Side-chain replacements in a nanobody against a Pseudomonas tail tube protein

A tryptophan stands out at this site on the Pseudomonas tail tube protein. Its broad indole ring sits in a loop, just beyond a stretch of strand that carries several threonines and an aspartate. The binder is a nanobody (VHH). None of the designs here was made or assayed, and their structures and binding effects are all predictions.

Target sequence: MQTTTKEEAFSRAMRVTLGVKANGGSVAVQIKMGDAWVTTDTFWNDGAYQLNIPLATVRFVPAGGAAFEVFA

Starting nanobody: QVQLQESGGGSVQAGGSLKLSCAASGRTDSIIFIGWFRQAPGQDREFVATITLGGNTKYADSVKGRFTISRDNAKNTGYLQMNSLKPEDTAVYYCAAADGGAGPRDGDYDYWGQGTQVTVSS

Modelled complex:
């Protein structure tokens, strides 16, 4: 599982699974819009979540001891 | 720019219920987070609950199981259902909102309402 920010430029819209181990923290999902990062959702609870990822640069931002994994 | 208006506050006996509403107006299509905070006299403002556009929630431990946050994105309105109210829930309740440019938490709320008083008597 990853404990640091993971950024990825998606070349097409796709569905992924985000696995979260929150550990009292969170994982934010952000898309890049111009020069800014826009948070589209935040996960505070353990689980596996189906996400629809747009054609965009996306990053996964863990905080507070959280860890995650992205499955395509 | 976003303006928030709370409603639904009032007085209730212990064990009762209240539902707060937070109506957003202005550039509401950018709102990602809606949250509720509260402040009792002589206390610091404390976190109560938050909900994301995707429906993910977080609650303060003191309200878990008794309060439910929800939102109606078509109406640009957030709600806080407060059940099993206790005298220690007495406070001014503030609605807060954030657009997607701020990041996930703590200092992330860009817009605040004026507050609505909730009073719970024994």
């Amino acid at each position: 599982m990853q404990t640091t920010t993971k950024e990825e430029a998606f070349s097409r819209a796709m569905r992924v699974t985000l696995g979260v181990k929150a550990n009292g923290g969170s994982v934010a999902v952000q898309i890049k819009m111009g020069d800014a990062w826009v948070t589209t959702d935040t996960f505070w609870n353990d689980g596996a979540y189906q996400l629809n990822i747009p054609l965009a640069t996306v990053r996964f931002v863990p905080a507070g001891g959280a860890a995650f994994e992205v499955f395509a | 720019q976003v303006q928030l208006q709370e409603s639904g506050g009032g007085s209730v006996q212990a064990g009762g219920s209240l539902k707060l509403s937070c109506a957003a107006s202005g550039r509401t299509d950018s709102i990602i987070f809606i949250g509720w905070f509260r402040q009792a006299p002589g206390q610091d403002r404390e976190f109560v609950a938050t909900i994301t556009l995707g429906g993910n929630t977080k609650y303060a431990d003191s309200v878990k199981g008794r309060f439910t946050i929800s939102r109606d994105n078509a109406k640009n309105t957030g709600y806080l259902q407060m059940n099993s109210l206790k005298p220690e829930d007495t406070a001014v309740y503030y609605c807060a909102a954030a657009d997607g440019g701020a990041g996930p938490r703590d200092g992330d709320y860009d817009y605040w309402g004026q507050g609505t008083q909730v009073t719970v008597s024994s």

Numbering runs sequentially along each chain and follows no antibody scheme. In the starting model, the binder's first recognition loop, CDR1, rests Ile32 against target Thr40 and Phe33 against target Thr39, Thr42 and Trp44. From CDR2, Thr50, Thr52, Asn56 and Lys58 gather around that tryptophan, while Thr52 and Asn56 also hydrogen-bond to target Asp41. Each variant is built on the running best and compared with it.

Variant 1. The CDR3 replacement p.Arg105Asp is predicted to strengthen binding. Neither the arginine nor the aspartate keeps up any contact with the target, so the contacts do not explain the gain. Reversing the charge might act through longer-range electrostatics or the shape of the loop. This variant becomes the running best.

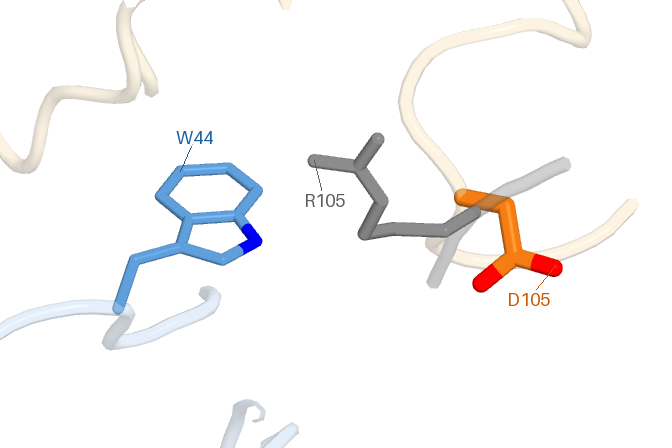
The p.Arg105Asp replacement, with the old side chain in gray, the new one in orange and target Trp44 in blue. Each close-up shows one of several predicted models, with close polar atoms joined by dashes; the text counts only contacts that most of the models share.

Variant 2. With p.Phe33Tyr + p.Thr50Tyr + p.Gly100Tyr + p.Gly101Ile, the modelled interaction gets much weaker. Binder Phe33 and Thr50 had both leaned on target Trp44, and Gly100 in CDR3 had shared a main-chain hydrogen bond with target Thr39. The variant cannot be placed reliably on the target. Every replacement adds bulk, so crowding is plausible, but none can be singled out.

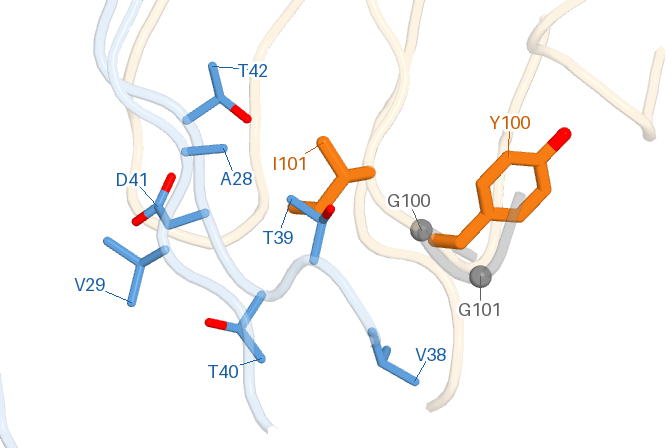
Replacements p.Gly100Tyr + p.Gly101Ile, overlaid on the earlier pose near target Val38, Thr39 and Thr40.

Variant 3. On its own, p.Asn56Gln is predicted to weaken binding sharply. This CDR2 asparagine had hydrogen-bonded to target Asp41 and the backbone of Thr42, while lying against Thr42, Phe43 and Trp44. With glutamine, no dependable bound arrangement emerges. The amide is retained but sits one methylene farther out, which may spoil its fit in the loop as it stands.

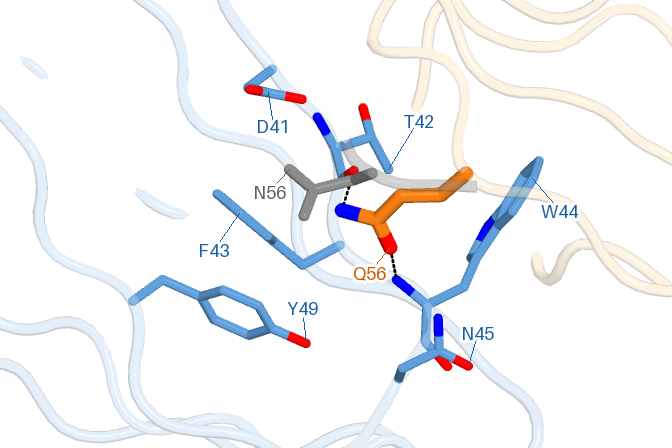
Replacement p.Asn56Gln among target Asp41, Thr42, Phe43 and Trp44.

Variant 4. Combining p.Ile32Asn + p.Thr52Val + p.Asn56Glu + p.Pro104Asp makes the modelled interaction far weaker, and leaves the binder's position uncertain. Valine lacks the hydroxyl that binder Thr52 offered target Asp41, and Glu56 would bring a like charge toward that aspartate. Polar groups also take over where binder Ile32 met target Thr40 and binder Pro104 met target Ala28. Any of these could contribute.

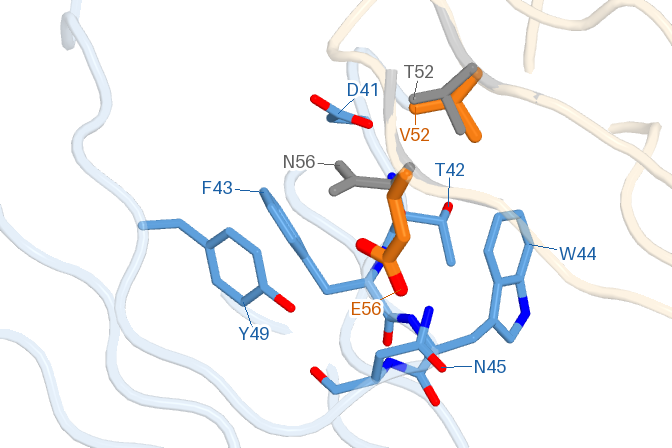
Replacements p.Thr52Val + p.Asn56Glu, superimposed on the earlier pose beside target Asp41 and Trp44.

Variant 5. The set p.Ile32Leu + p.Asn56Ile + p.Thr57Ile + p.Gly101Leu is predicted to weaken binding greatly. The model is too unsettled to show new contacts. Isoleucine cannot reproduce the side-chain hydrogen bonds of binder Asn56, and leucine may not fit where binder Gly101 skimmed target Trp37, though the effects cannot be separated.

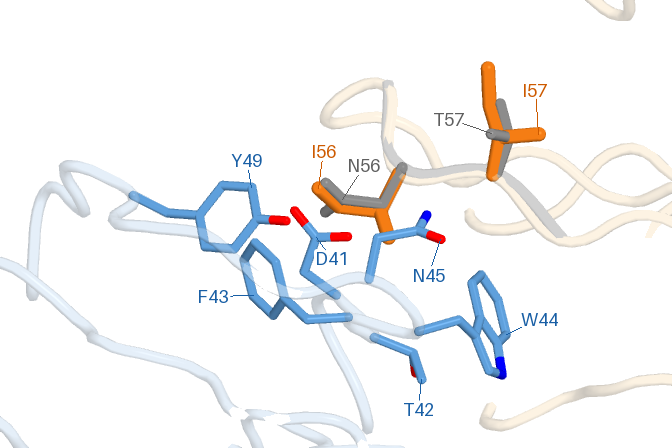
Replacements p.Asn56Ile + p.Thr57Ile in the earlier pose, with target Asp41, Trp44 and Asn45.

Variant 6. After p.Gly54Leu + p.Thr57Ile + p.Lys58Ala + p.Gly103Tyr, the modelled interaction gets much weaker, with no trustworthy placement. Binder Gly54 and Gly103 had only grazed target Asp41 and Thr39, respectively, but a light contact need not mean there is room for a large side chain. Alanine also removes most of the chain that binder Lys58 laid against target Trp44, another possible cost.

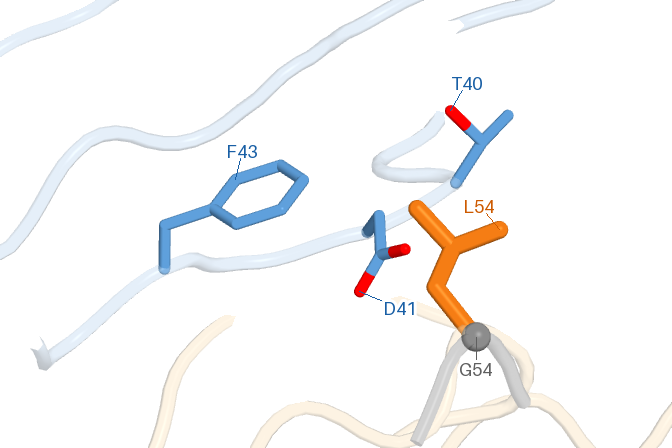
Replacement p.Gly54Leu, mapped onto the earlier pose near target Thr40, Asp41 and Phe43.

Variant 7. Introducing p.Asn56Pro + p.Gly100Phe + p.Gly101Tyr + p.Pro104Thr is predicted to weaken binding severely. The complex no longer takes a well-defined form. Proline removes the binder amide that engaged target Asp41, while aromatic rings replace the CDR3 glycines beside target Trp37 and Thr39. Lost hydrogen bonds and altered loop shapes are both reasonable suspects.

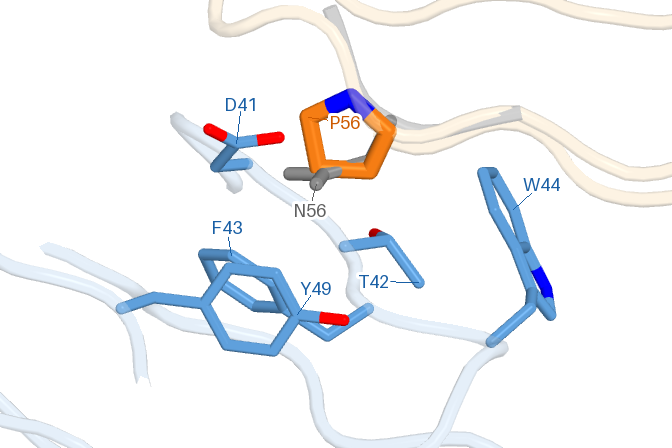
Replacement p.Asn56Pro, set in the earlier pose with target Asp41, Thr42 and Phe43.

Variant 8. The single replacement p.Pro104Tyr leaves the modelled interaction far weaker. This CDR3 proline had rested against target Ala28, and the tyrosine variant has no reliable bound position. Proline's ring restricts the backbone, so the loop may need that constraint, or may lack space for a phenol ring.

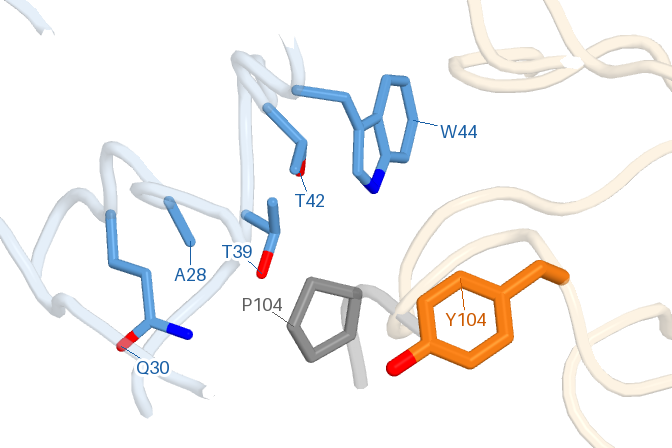
Replacement p.Pro104Tyr, overlaid on the earlier pose near target Ala28, Gln30 and Thr39.

Variant 9. In CDR2, p.Lys58Asp is predicted to weaken binding by a wide margin. Binder Lys58 had lain against target Trp44, whereas the new contacts cannot be established. A lysine suits an indole because it offers a long hydrocarbon stem and a positive charge. Short, negative aspartate offers neither, which probably accounts for the loss.

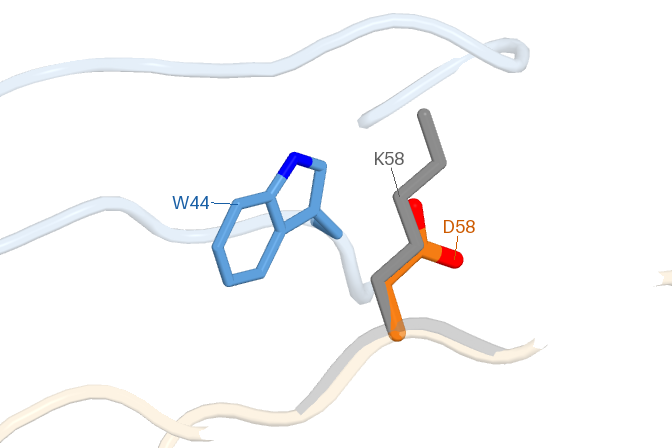
Replacement p.Lys58Asp and target Trp44, shown in the earlier pose.

Variant 10. With p.Ile32Val + p.Phe33Tyr + p.Thr57Gly + p.Asp99Gly, the modelled interaction becomes much weaker and its geometry doubtful. Valine shortens the binder side chain that met target Thr40. The glycines may loosen CDR2, where the Thr57 backbone bonded to target Asn45, and CDR3, where Asp99 brushed target Val38. The running best still carries only p.Arg105Asp.

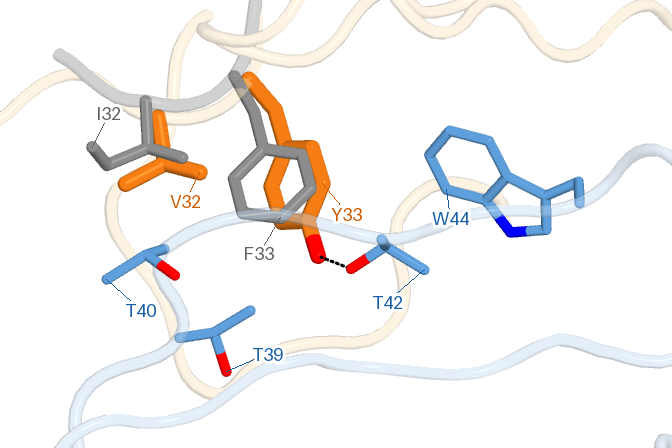
Replacements p.Ile32Val + p.Phe33Tyr beside target Thr39, Thr40, Thr42 and Trp44.

Variant 11. Together, p.Phe33Tyr + p.Thr57Phe + p.Gly100Asp are predicted to strengthen binding. Binder Tyr33 keeps a ring against target Trp44 and adds a hydrogen bond to Thr42. Binder Phe57 preserves the bond from its own backbone to target Asn45, and binder Asp100 presses against target Val38 while bonding to the Thr39 backbone. Binder Asn56 loses its bond to the target's Thr42 backbone. Tyr33 also appeared in variants 2 and 10, a reminder that a group's result is no verdict on each member. All three replacements are carried forward.

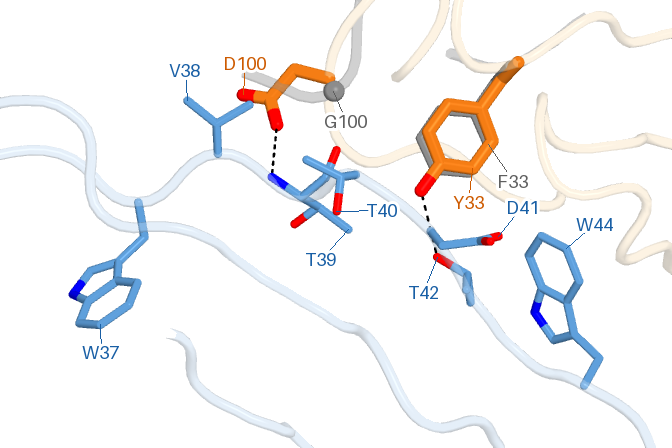
Replacements p.Phe33Tyr + p.Gly100Asp with target Val38, Thr39, Thr42 and Trp44.

Variant 12. The combination p.Gly54Arg + p.Asp100Asn + p.Gly103Phe makes the modelled interaction far weaker. Binder Arg54 forms a salt bridge with target Asp41, touches Phe43 and bonds to the Gln50 backbone, and binder Asn56 regains its bond to the target's Thr42 backbone. However, binder Asn100 only skims target Thr39, Phe103 finds no lasting partner, and Ile32 leaves target Thr40. The losses along the strand may outweigh the gains in CDR2, so an attractive salt bridge should be judged with the whole interface.

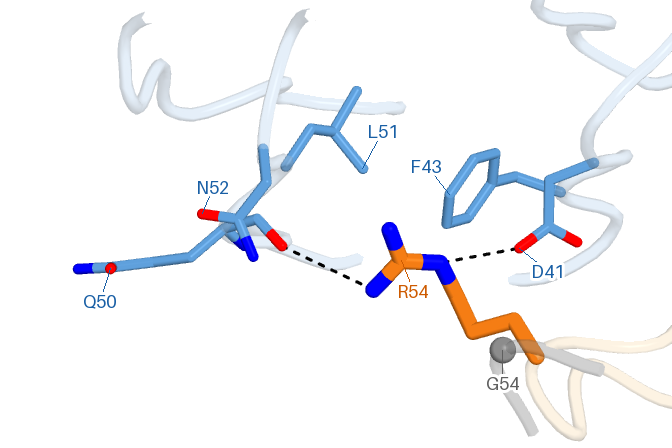
Replacement p.Gly54Arg near target Asp41, Phe43 and Gln50.

Variant 13. In CDR1, p.Ile32Tyr is predicted to strengthen binding. The tyrosine rests on target Thr40, as the isoleucine did. The contacts change next door, where binder Tyr33 now meets target Thr40 and Asp41 and hydrogen-bonds to the Asp41 backbone. The larger residue may help seat its neighbour against the strand. Tyr32 joins the running best.

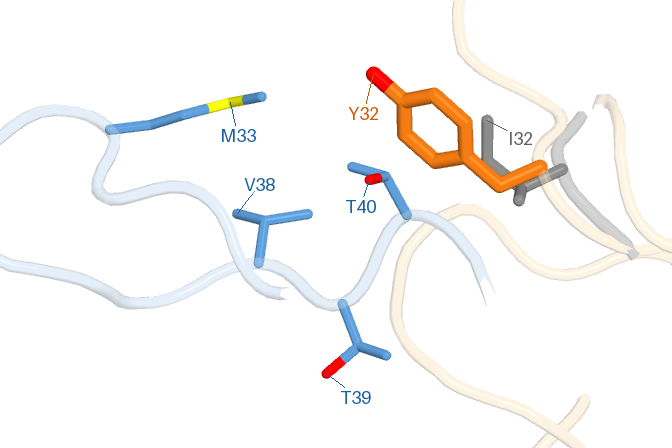
Replacement p.Ile32Tyr with target Met33, Val38, Thr39 and Thr40.

Variant 14. With p.Gly54Ser + p.Asn56Gln + p.Asp99Glu + p.Asp108Glu, the modelled interaction gets stronger. Binder Ser54 gains a hydrogen bond to target Asp41, while Gln56 gives up its predecessor's bond there and lies against target Thr42, Phe43 and Tyr49. Binder Thr52 loses its packing against Asp41. In CDR3, Glu99 lightly touches target Val38 and Thr39, and Glu108 has no stable contact. Glutamine fared poorly in variant 3, so perhaps serine now covers its duty at Asp41, although other positions have also changed since then. All four replacements are kept.

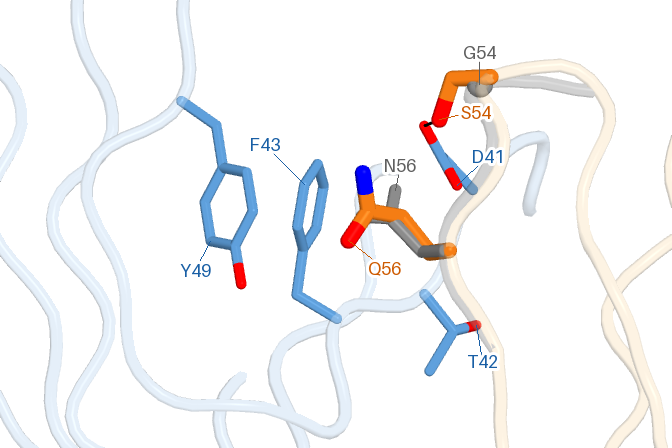
Replacements p.Gly54Ser + p.Asn56Gln among target Asp41, Thr42, Phe43 and Tyr49.

Variant 15. The replacement p.Thr50Ser is predicted to weaken binding drastically. Binder Thr50 had sat against target Trp44, and the serine variant cannot be positioned with confidence. Serine keeps the hydroxyl and drops only a methyl group, suggesting that this methyl supports the indole or steadies the local structure of CDR2.

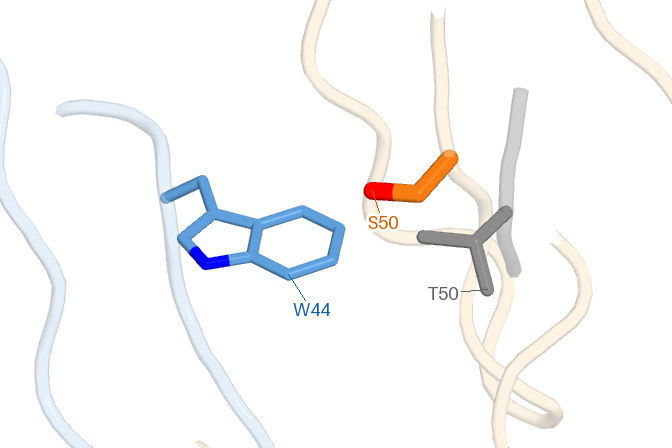
Replacement p.Thr50Ser beside target Trp44.

Variant 16. After p.Ser54Pro, the modelled interaction gets much weaker. The serine's hydrogen bond to target Asp41 gives way to a glancing contact, and binder Tyr33 loses its hold on target Thr40 and Asp41. Binder Tyr32 gains a bond to the Thr40 backbone and binder Gln56 reaches target Trp44, apparently without making up the difference. Proline cannot donate a hydrogen bond, which probably makes it a poor partner for the carboxylate.

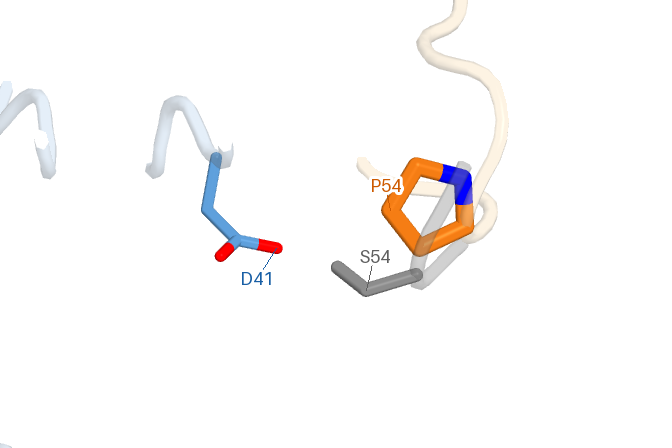
Replacement p.Ser54Pro next to target Asp41.

Variant 17. The set p.Tyr32Glu + p.Tyr33Arg + p.Phe57Arg + p.Gly101Asn is predicted to weaken binding greatly, and yields no credible bound arrangement. Flexible, charged chains replace the CDR1 rings that covered target Thr40, Asp41, Thr42 and Trp44. Binder Gly101, which by now shares a main-chain hydrogen bond with target Thr39, also acquires a side chain. Several disruptions could be acting together.

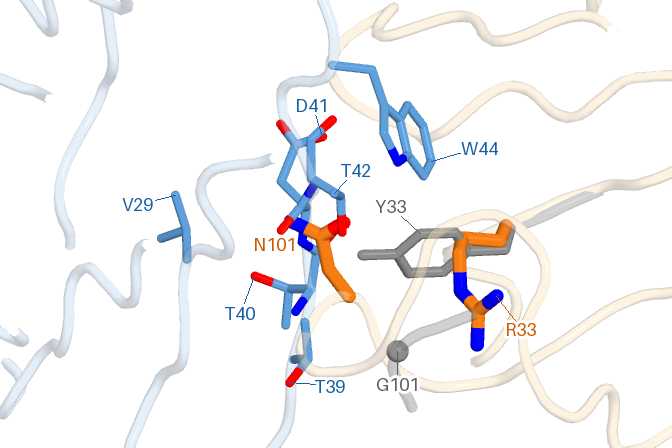
Replacements p.Tyr33Arg + p.Gly101Asn, superimposed on the earlier pose with target Thr39, Thr42 and Trp44.

Variant 18. With p.Thr52Ala alone, the modelled interaction becomes far weaker. Binder Thr52 had hydrogen-bonded to target Asp41 and leaned on Trp44, and alanine scarcely reaches either. Binder Tyr33 again lets go of target Thr40 and Asp41, although binder Gln56 gains contact with Trp44. Threonine seems to suit this CDR2 position by serving a polar and an aromatic neighbour at once.

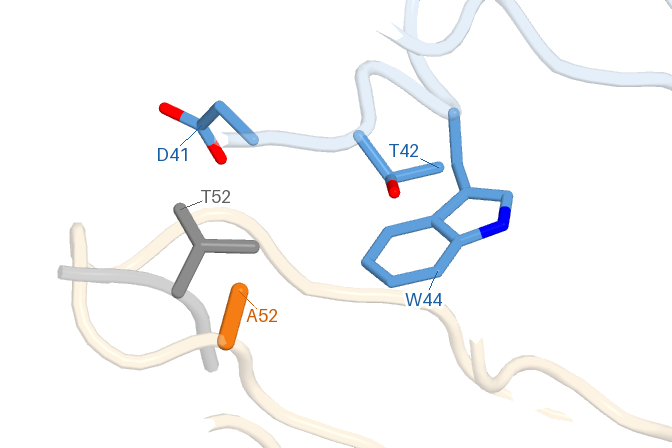
Replacement p.Thr52Ala with target Asp41, Thr42 and Trp44.

Variant 19. In CDR3, p.Gly101Asp is predicted to weaken binding sharply. The glycine's backbone had paired with that of target Thr39, and the variant's placement is unresolved. Such a close approach may leave no room for a charged side chain, or may need a backbone shape that glycine adopts more easily.

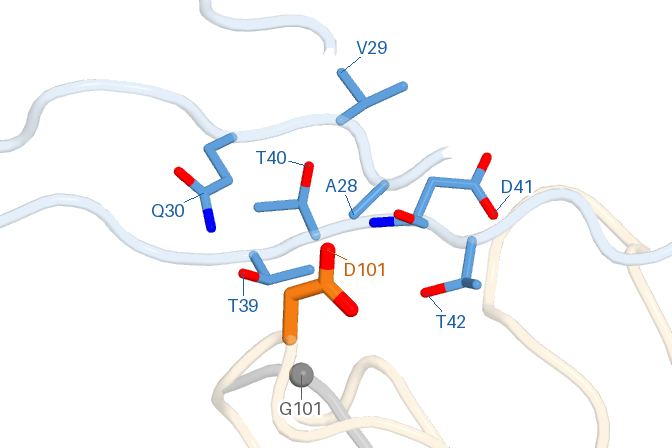
Replacement p.Gly101Asp, overlaid on the earlier pose near target Val29, Thr39 and Thr40.

The best design overall is variant 14, which is predicted to bind far more strongly than the starting nanobody and has a confidently modelled interface. It carries p.Ile32Tyr + p.Phe33Tyr + p.Gly54Ser + p.Asn56Gln + p.Thr57Phe + p.Asp99Glu + p.Gly100Asp + p.Arg105Asp + p.Asp108Glu.

Final nanobody: QVQLQESGGGSVQAGGSLKLSCAASGRTDSIYYIGWFRQAPGQDREFVATITLSGQFKYADSVKGRFTISRDNAKNTGYLQMNSLKPEDTAVYYCAAAEDGAGPDDGEYDYWGQGTQVTVSS

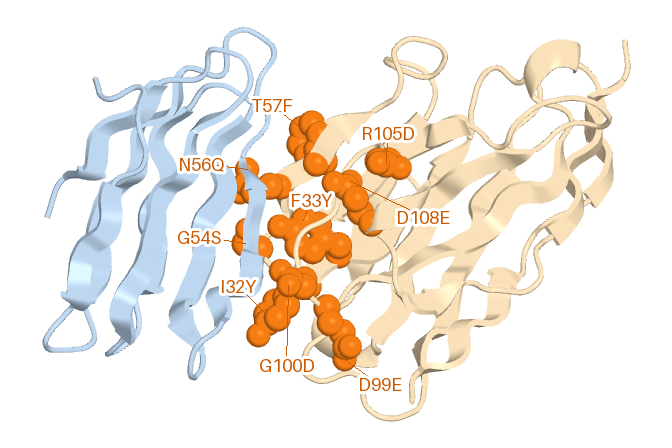
The whole final complex, with the target in pale blue, the binder in pale orange and the side chains that differ from the start as orange spheres.

The predictions favor a binder that follows the target strand from Val38 to Phe43 and gathers around Trp44. At the tryptophan, they favor an aromatic ring at binder position 33, threonines at 50 and 52, and lysine at 58. At target Asp41, they favor small hydrogen-bond donors, supplied by binder Thr52 and Ser54. Binder Gln56 can cover target Phe43 and Tyr49 in that company, but is disfavored as a lone replacement in the earlier loop.

Along the strand's threonines, the preferred binder has tyrosines at 32 and 33, with Asp100 and Gly101 engaging the backbone of target Thr39. Binder position 57 holds target Asn45 through its main chain with either threonine or phenylalanine. Of the retained replacements, only Tyr32 and Asp105 show a predicted benefit individually.

The predictions argue against trimming binder Thr50 or Thr52, putting aspartate at 58 or 101, placing proline at 54, or exchanging Pro104 for tyrosine. Bulky residues in place of the CDR3 glycines also look best avoided, although that evidence comes only from combined replacements.